Mutating a minibinder against a Selenomonas PAS domain

The target is a PAS domain-containing protein from Selenomonas sp.

Target sequence: MHQADGRILYANDALVTLFGCKTAEAFRTFSKGKASTLIHPDDKARVKAALAAQSSAKDTTATTRCRIVTQDGTTKHVCIITRQVPDEERGVVSYSVIVEEENMA

Starting binder: PLPIIIVVFVPGNGDDDDDDDDDDGEFVVPGPEYIVDKDNPSDEELIDIAEEYFDEARKIFEEIVSN

Structure prediction before any mutation:
């Protein structure tokens, strides 16, 4: 069973801006179309495990806090709220809302 | 205020040593402009906010992949 770092199917333009990209095309190049590229390397395994646990528990919505790395190398703290929805063609489709958190500490 | 970012993705298919260059992957379209007014919303508040976005994102995504 594969987890968590799959192909991005849709994103709004706020995602492009969050990662410091000026165009959707720059974001596609930076992300390589993969959600895992967006997550800080030290947080990737934890985020993957959280999504897998959500899927196994059949919970529809869960929150995960992690770090992301923008195209210029800046680290940002975000809260990701994910709902996993069954899809007959793709098995499961993950819908995520990302909210940037202020990092004052 | 903080913008709300919406991402739809599929969990991985295994190895990704090759991609098929087809273009029904990432779609970046203008989404709803939602702003979180709270500085530090709780997890429950974030889930409530996100539930409204999930319905909209699902509708947009289903329309895109249906065509």
């Amino acid at each position: 069973m594969h987890q968590a770092d799959g192909r991005i199917l849709y994103a709004n333009d706020a995602l492009v801006t969050l990662f410091g990209c000026k165009t959707a095309e720059a974001f596609r190049t930076f992300s390589k179309g993969k959600a895992s590229t967006l997550i800080h390397p030290d947080d990737k395994a934890r985020v993957k495990a959280a999504l897998a646990a959500q899927s196994s528990a059949k919970d529809t919505t869960a929150t995960t806090r992690c770090r992301i790395v923008t195209q210029d190398g800046t680290t940002k703290h975000v809260c990701i709220i994910t709902r996993q929805v069954p899809d007959e063609e793709r098995g499961v489709v993950s819908y995520s809302v990302i909210v940037e958190e202020e990092n004052m500490a | 205020p903080l913008p709300i970012i919406i991402v739809v993705f599929v969990p991985g298919n295994g190895d990704d040593d090759d991609d098929d260059d087809d273009d029904d992957g990432e779609f970046v379209v203008p989404g709803p402009e939602y702003i979180v007014d709270k500085d530090n919303p709780s997890d429950e508040e974030l889930i409530d906010i996100a539930e409204e976005y999930f319905d909209e994102a699902r509708k947009i995504f289903e329309e895109i992949v249906s065509n």

Every structure and binding change here comes from a computer's assessment of predicted interfaces, and none is measured.

1. What does I6H/E51Y do to the starting binder, the first baseline? The design underperforms in silico. In the baseline, the binder's strand residue Ile6 hydrogen-bonds through its backbone to target Asn12, and its helix residue Glu51 hydrogen-bonds to target Thr61. The mutant cannot be placed reliably on the target, so the new contacts are unknown and neither mutation can be singled out.

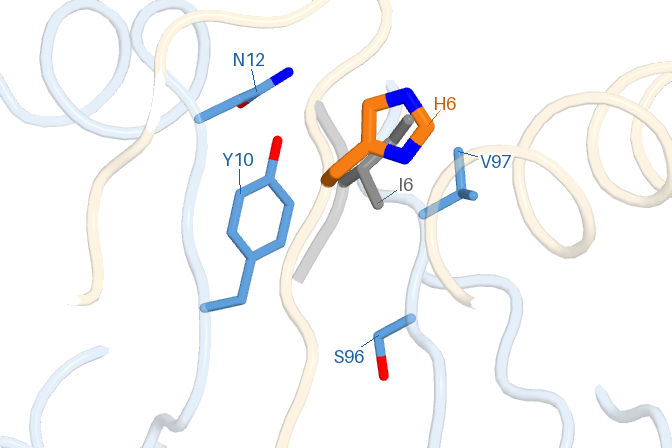
I6H near target Tyr10, Asn12, Ser96 and Val97, with the old side chain in gray, the new one in orange and target residues in blue. Each close-up shows one of several predicted models, with close polar atoms joined by dashes; a bond that most other predictions lack is treated as absent in the text.

2. How does V10D/A50K/I60Q fare? It is predicted to bind more weakly. All three binder positions make nonpolar contacts in the baseline: strand residue Val10 with target Leu9 and Arg90, and helix residues Ala50 with target Ile81 and Val97 and Ile60 with target Tyr10. A long, charged lysine may fit poorly where a small alanine sits, but without a dependable model the cause stays open.

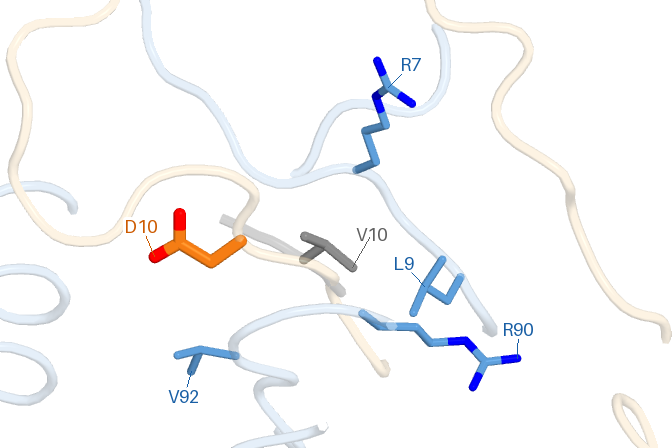
V10D beside target Arg7, Leu9, Arg90 and Val92.

3. What comes of I6V/G12P/G14D/V28I? Computed binding stays about level. The binder's Val6 keeps a backbone pairing with target Asn12. In the binder's loops, Pro12 rests on target Asp5, Asp14 finds no lasting partner, and Ile28 keeps target Ala24 while trading Val16 for Ala11 and Phe27. Binder Phe61 loses touch with target Val93 and Tyr95, so gains and losses may cancel. The baseline stands.

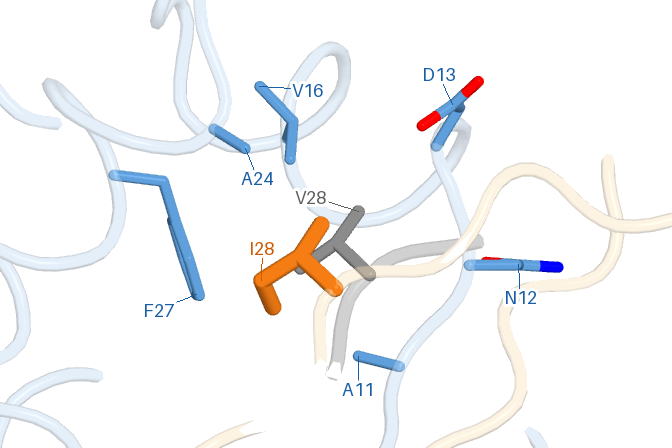
V28I among target Ala11, Asn12, Asp13, Val16, Ala24 and Phe27.

4. Does I6L/E26N/F27I change the prediction? Hardly: it performs much like the baseline in silico. Binder Leu6 preserves the bonds to target Asn12. In the loop, binder Asn26 pairs its backbone with target Ile8 and leans on Arg28, while Ile27 swaps the old ring's contact with target Leu9 for a backbone bond. The added bonds bring no clear benefit, and the mutations are dropped.

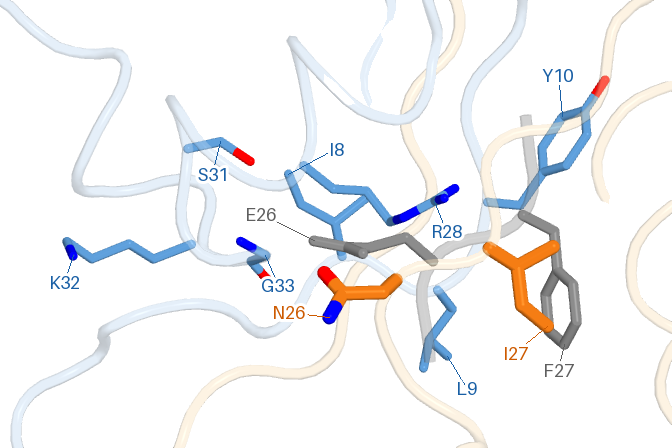
F27I and E26N near target Ile8, Leu9, Tyr10, Arg28, Ser31, Lys32 and Gly33.

5. What happens when F9Y/F61Y adds a hydroxyl to two rings? Predicted binding is essentially unchanged. On the binder's strand, Tyr9 stays with target Ala35 and Ser94 and exchanges Leu51 for Gly6 and Ile8. On its helix, Tyr61 gains a hydrogen bond to target Asp87 but leaves Arg90 and Tyr95. Both sites seem to accommodate tyrosine, but the baseline stays.

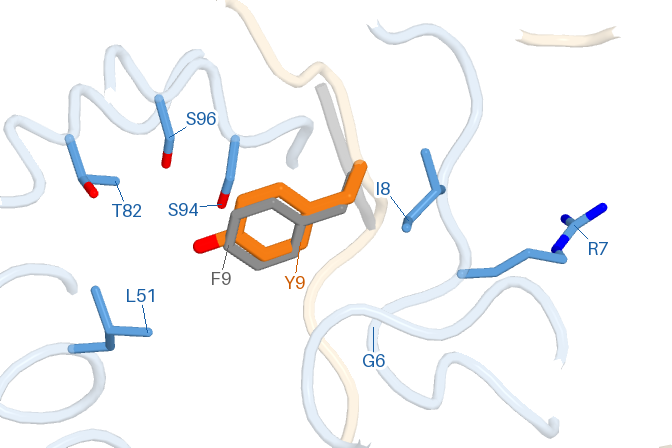
F9Y with target Gly6, Arg7, Ile8, Leu51, Thr82, Ser94 and Ser96.

6. Where does V7F/Y34F/S42T land? It comes out about even with the baseline in silico. The binder's strand residue Val7 touches target Ile8 and Leu15; Phe7 keeps Leu15 and reaches Ala11, Ser96 and Ile98, suggesting room for a larger hydrophobic group. Binder Ile4 loses its bond to target Asn12, and binder loop positions 34 and 42 have no regular partner before or after. Nothing is carried forward.

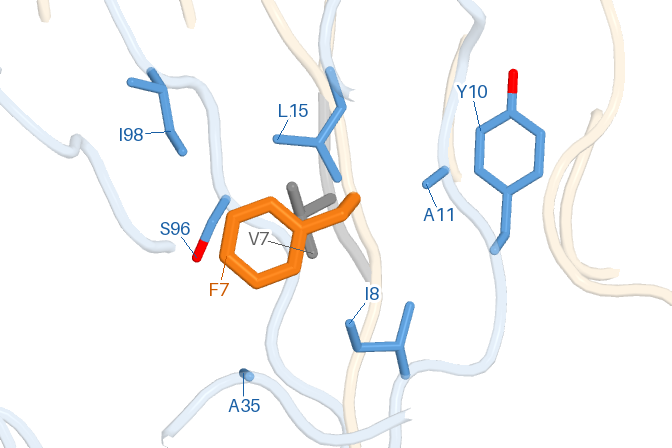
V7F amid target Ile8, Tyr10, Ala11, Leu15, Ala35, Ser96 and Ile98.

7. What is the effect of I6F/V10Y/N13Y? Computed binding goes down. The binder's Ile6 and Val10 anchor its strand through backbone bonds, the first to target Asn12 and the second to Gly6 and Arg7, while its loop residue Asn13 has no steady partner. Bulky rings might disturb that pairing, although the modelled complex is too uncertain to show it.

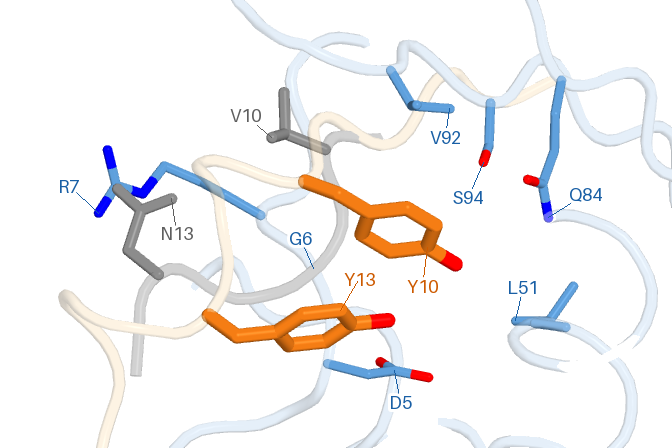
V10Y and N13Y near target Asp5, Gly6, Arg7, Leu51, Gln84, Val92 and Ser94.

8. How does L2I/I6L/E26D/V65I compare? It is predicted to bind about as tightly as the baseline, which is retained. Binder Ile2 touches target Val99 as leucine did, and Leu6 adds target Val97 to its Asn12 bonds. The binder's Asp26 makes no stable contact, and position 65 still only grazes target Arg90. These conservative swaps preserve the chemistry, which probably explains the flat result.

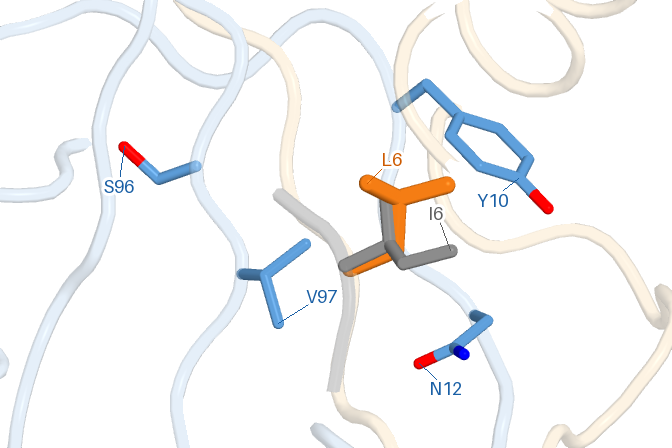
I6L next to target Tyr10, Asn12, Ser96 and Val97.

9. What does the model make of I5K/F9H/E33D? This design is predicted to bind more weakly. The binder's strand residue Ile5 normally nestles among target Ala14, Leu15, Leu18 and Ile98, and its Phe9 meets target Ala35, Leu51 and Ser94; its loop residue Glu33 has no firm contact. Putting charged or polar groups into these largely hydrophobic sites is a plausible cost, though no trustworthy structure emerges to confirm it.

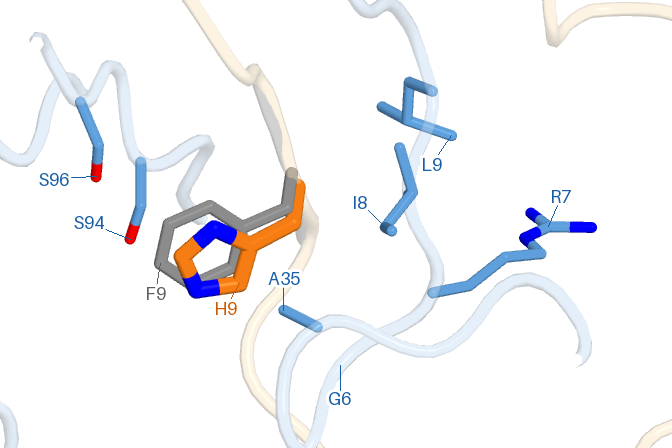
F9H near target Gly6, Arg7, Ile8, Leu9, Ala35, Ser94 and Ser96.

10. What follows from E51Y/F54Q on the binder's helix? Computed binding goes down sharply, and the binder's placement becomes uncertain. In the baseline, its Phe54 spreads across the target's strands at Ile81, Thr82, Arg83, Tyr95, Ser96 and Val97. Polar glutamine probably covers this surface poorly. However, E51Y also removes the carboxylate that bonds to target Thr61, and it appears in the weaker design 1, so both may contribute.

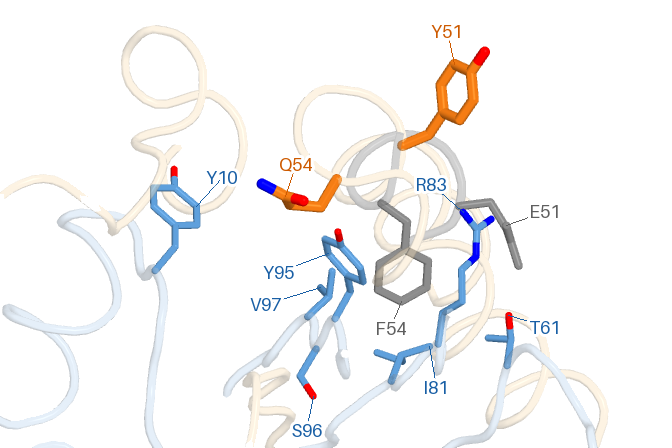
F54Q and E51Y, laid onto the earlier design's pose, with target Tyr10, Thr61, Ile81, Arg83, Tyr95, Ser96 and Val97.

11. Does D16E/Y53F make a difference? Computed binding scarcely moves, and the baseline is kept. Binder loop position 16 goes from brushing target Lys34 to brushing Arg7, and helix position 53 skims target Val97 with either ring. Mild changes at the rim of the interface would be expected to matter little.

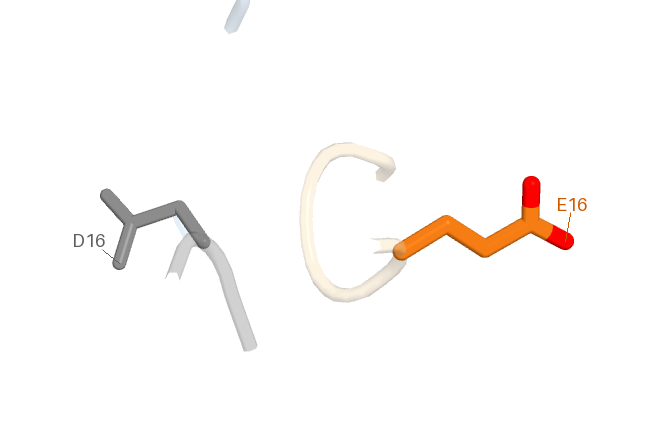
D16E, with the old binder laid onto the new pose and no target residue close enough to draw.

12. How does P3R/V10D turn out? It outperforms the baseline in silico and replaces it. Binder Arg3 settles against target Ala14, which proline only grazed, and binder Glu33 joins it there. The binder's Asp10 keeps target Arg7 and Leu9 but loses Gly6 and Arg90; its Phe27 loses a bond to target Ala11, and its Phe61 leaves target Tyr95. Aspartate may suit the nearby target arginines, though no salt bridge appears and neither mutation is isolated. The result suggests that the trouble in design 2 involves A50K or I60Q.

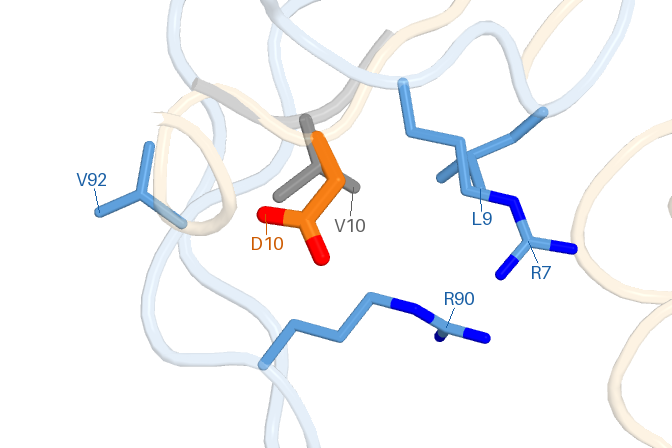
V10D beside target Arg7, Leu9, Arg90 and Val92.

13. What does R3K/D55Y do to this baseline? Predicted binding holds roughly steady, so neither mutation is adopted. Binder Lys3 lies against target Ala14 as arginine did, suggesting that either long, basic side chain serves. Binder helix position 55 lacks a persistent contact here with either residue, and a new contact between binder Val28 and target Ala11 brings no evident gain.

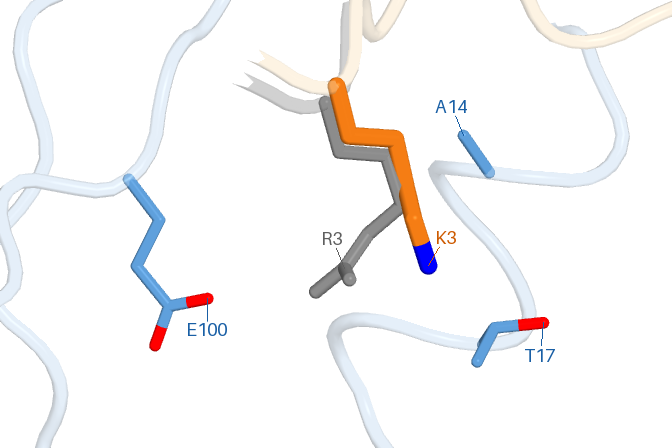
R3K near target Ala14, Thr17 and Glu100.

14. How does P30G/F54M/F61Y perform? It is predicted to bind more tightly and becomes the baseline. The binder's loop residue Gly30 forms backbone bonds to target Tyr10 and Ala11, perhaps because glycine offers the flexibility and amide hydrogen that proline lacks. Binder Met54 covers less than phenylalanine but stays hydrophobic and holds target Ile81, Thr82, Arg83 and Tyr95. Target Arg90 now hydrogen-bonds to binder Tyr61 and forms a salt bridge with binder Asp10. F61Y brought no gain in design 5, so any benefit from it may depend on the surrounding mutations.

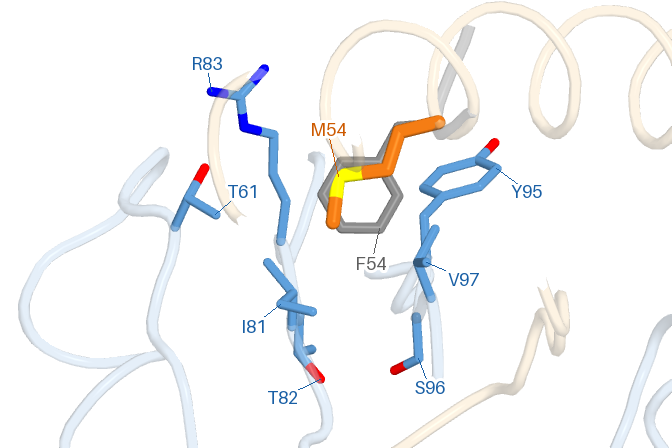
F54M against target Thr61, Ile81, Thr82, Arg83, Tyr95, Ser96 and Val97.

15. What about I4V/F9H/Y61E? The design underperforms in silico by a wide margin. Binder Val4 keeps its backbone bond to target Asn12. Binder His9 gains a hydrogen bond to target Ser96 but gives up Gly6, Ala35 and Leu51, while binder Glu61 forms a salt bridge with target Arg90 and abandons Leu9 and Val93. The new polar bonds apparently fail to repay the lost hydrophobic contact. F9H also features in the weaker design 9, but is never tested alone.

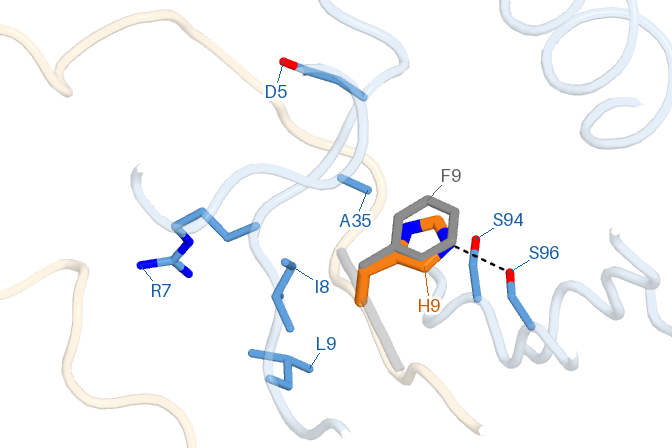
F9H with target Asp5, Arg7, Ile8, Leu9, Ala35, Ser94 and Ser96.

16. Where does I6L/V7F/D19E/E33D leave computed binding? It remains about the same, and so does the choice of baseline. Binder Leu6 keeps target Asn12 but loses Tyr10, and Phe7 extends to target Ala35, Leu38, Ser96 and Ile98. In the binder's loop, Asp33 escapes glutamate's closeness to the like-charged target Asp13 while still bonding to Ala14, and Glu19 stays unengaged. The contacts look favorable and do not explain the flat outcome.

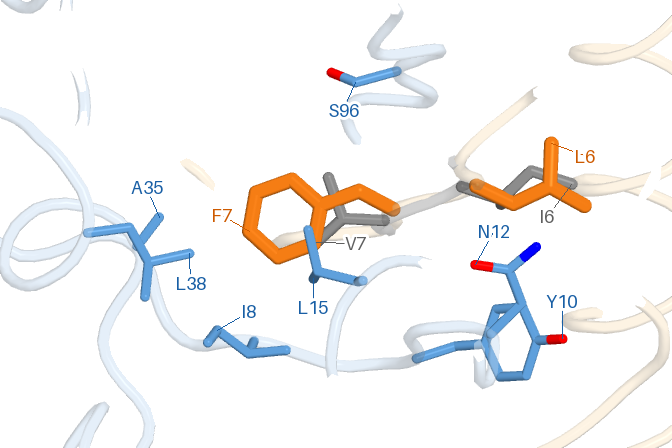
V7F and I6L among target Ile8, Tyr10, Asn12, Leu15, Ala35, Leu38 and Ser96.

17. What results from V7L/N13A/D20G/E62K? Computed binding goes up, making this the baseline. Binder Leu7 keeps valine's contacts with target Ile8, Leu15 and Ser96. In the binder's loop, Ala13 gains backbone bonds to target Gly6 and Arg7, and position 20 remains without a partner. On its helix, Lys62 forms a salt bridge with target Asp87, which glutamate would tend to repel. The new backbone pairing and charge match are likely contributors, though their shares cannot be separated.

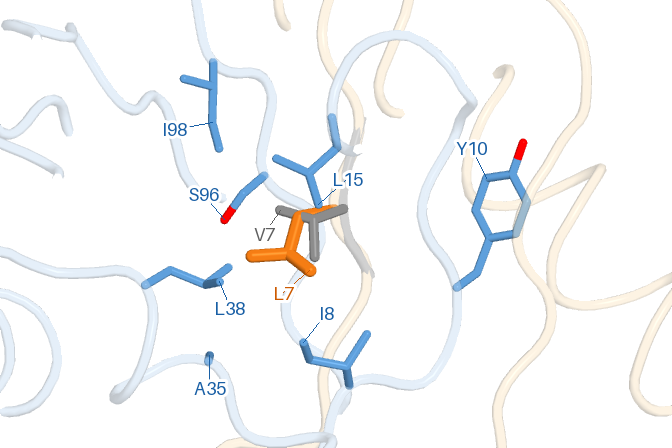
V7L amid target Ile8, Tyr10, Leu15, Ala35, Leu38, Ser96 and Ile98.

18. What does P1S/G25L do? It outperforms the baseline in silico, and both mutations are kept. The binder's loop residue Leu25 lies against target Lys32, probably using the lysine's nonpolar stem, which glycine has no side chain to cover. Binder Ser1 only brushes target Asn103, but binder Leu2 now meets target Met104, and binder Asn40 pairs with the Met104 backbone and touches Ala105. The gain could arise at either site.

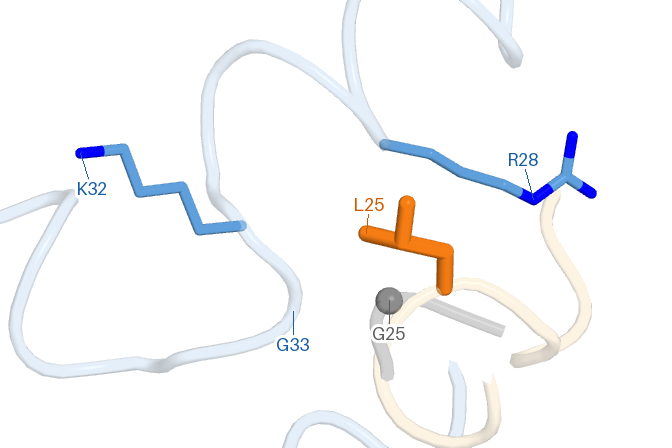
G25L near target Arg28, Lys32 and Gly33.

Design 18 is the best overall and is predicted to bind far more tightly than the starting binder, with a confidently modelled interface. It carries P3R/V10D, P30G/F54M/F61Y, V7L/N13A/D20G/E62K and P1S/G25L.

Final binder: SLRIIILVFDPGAGDDDDDGDDDDLEFVVGGPEYIVDKDNPSDEELIDIAEEYMDEARKIYKEIVSN

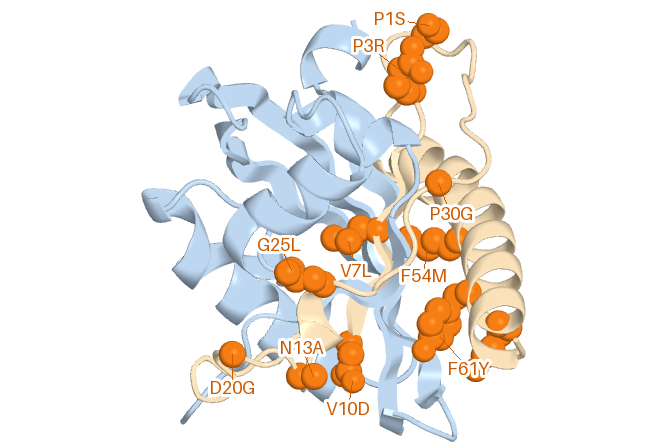
The whole final complex, with the target in pale blue, the binder in pale orange and side chains that differ from the start as orange spheres.

What does this target want from a binder? The predictions favor a strand, binder positions 5 to 10, whose backbone pairs with target Arg7 to Asn12 on one side and Ser94 to Ile98 on the other. Its side chains are mostly hydrophobic: isoleucine at 5, an aliphatic residue at 6, valine, leucine or phenylalanine at 7, valine at 8, and phenylalanine or tyrosine at 9. Aspartate at binder position 10 can pair with target Arg90.

On the binder's helix, the predictions favor nonpolar residues facing the target's strands: Leu46, Ile47, a small Ala50, methionine or phenylalanine at 54, and an aromatic ring at 61, with Ile60 and Ile64 against target Tyr10. Around them, binder Asp43, Glu51, Asp55 and Lys62 meet target Arg65, Thr61, Arg83 and Asp87, respectively. In the binder's loops, Arg3, Ala13, Leu25 and Gly30 add contacts in the improved designs.

The predictions argue against lysine at binder position 5 or 50, histidine or phenylalanine at 6, histidine at 9, tyrosine at 10, 13 or 51, glutamine at 54 or 60, and glutamate at 61, although each is seen only alongside other mutations. Above all, they favor keeping the hydrophobic contacts intact and adding backbone bonds and complementary charges around them.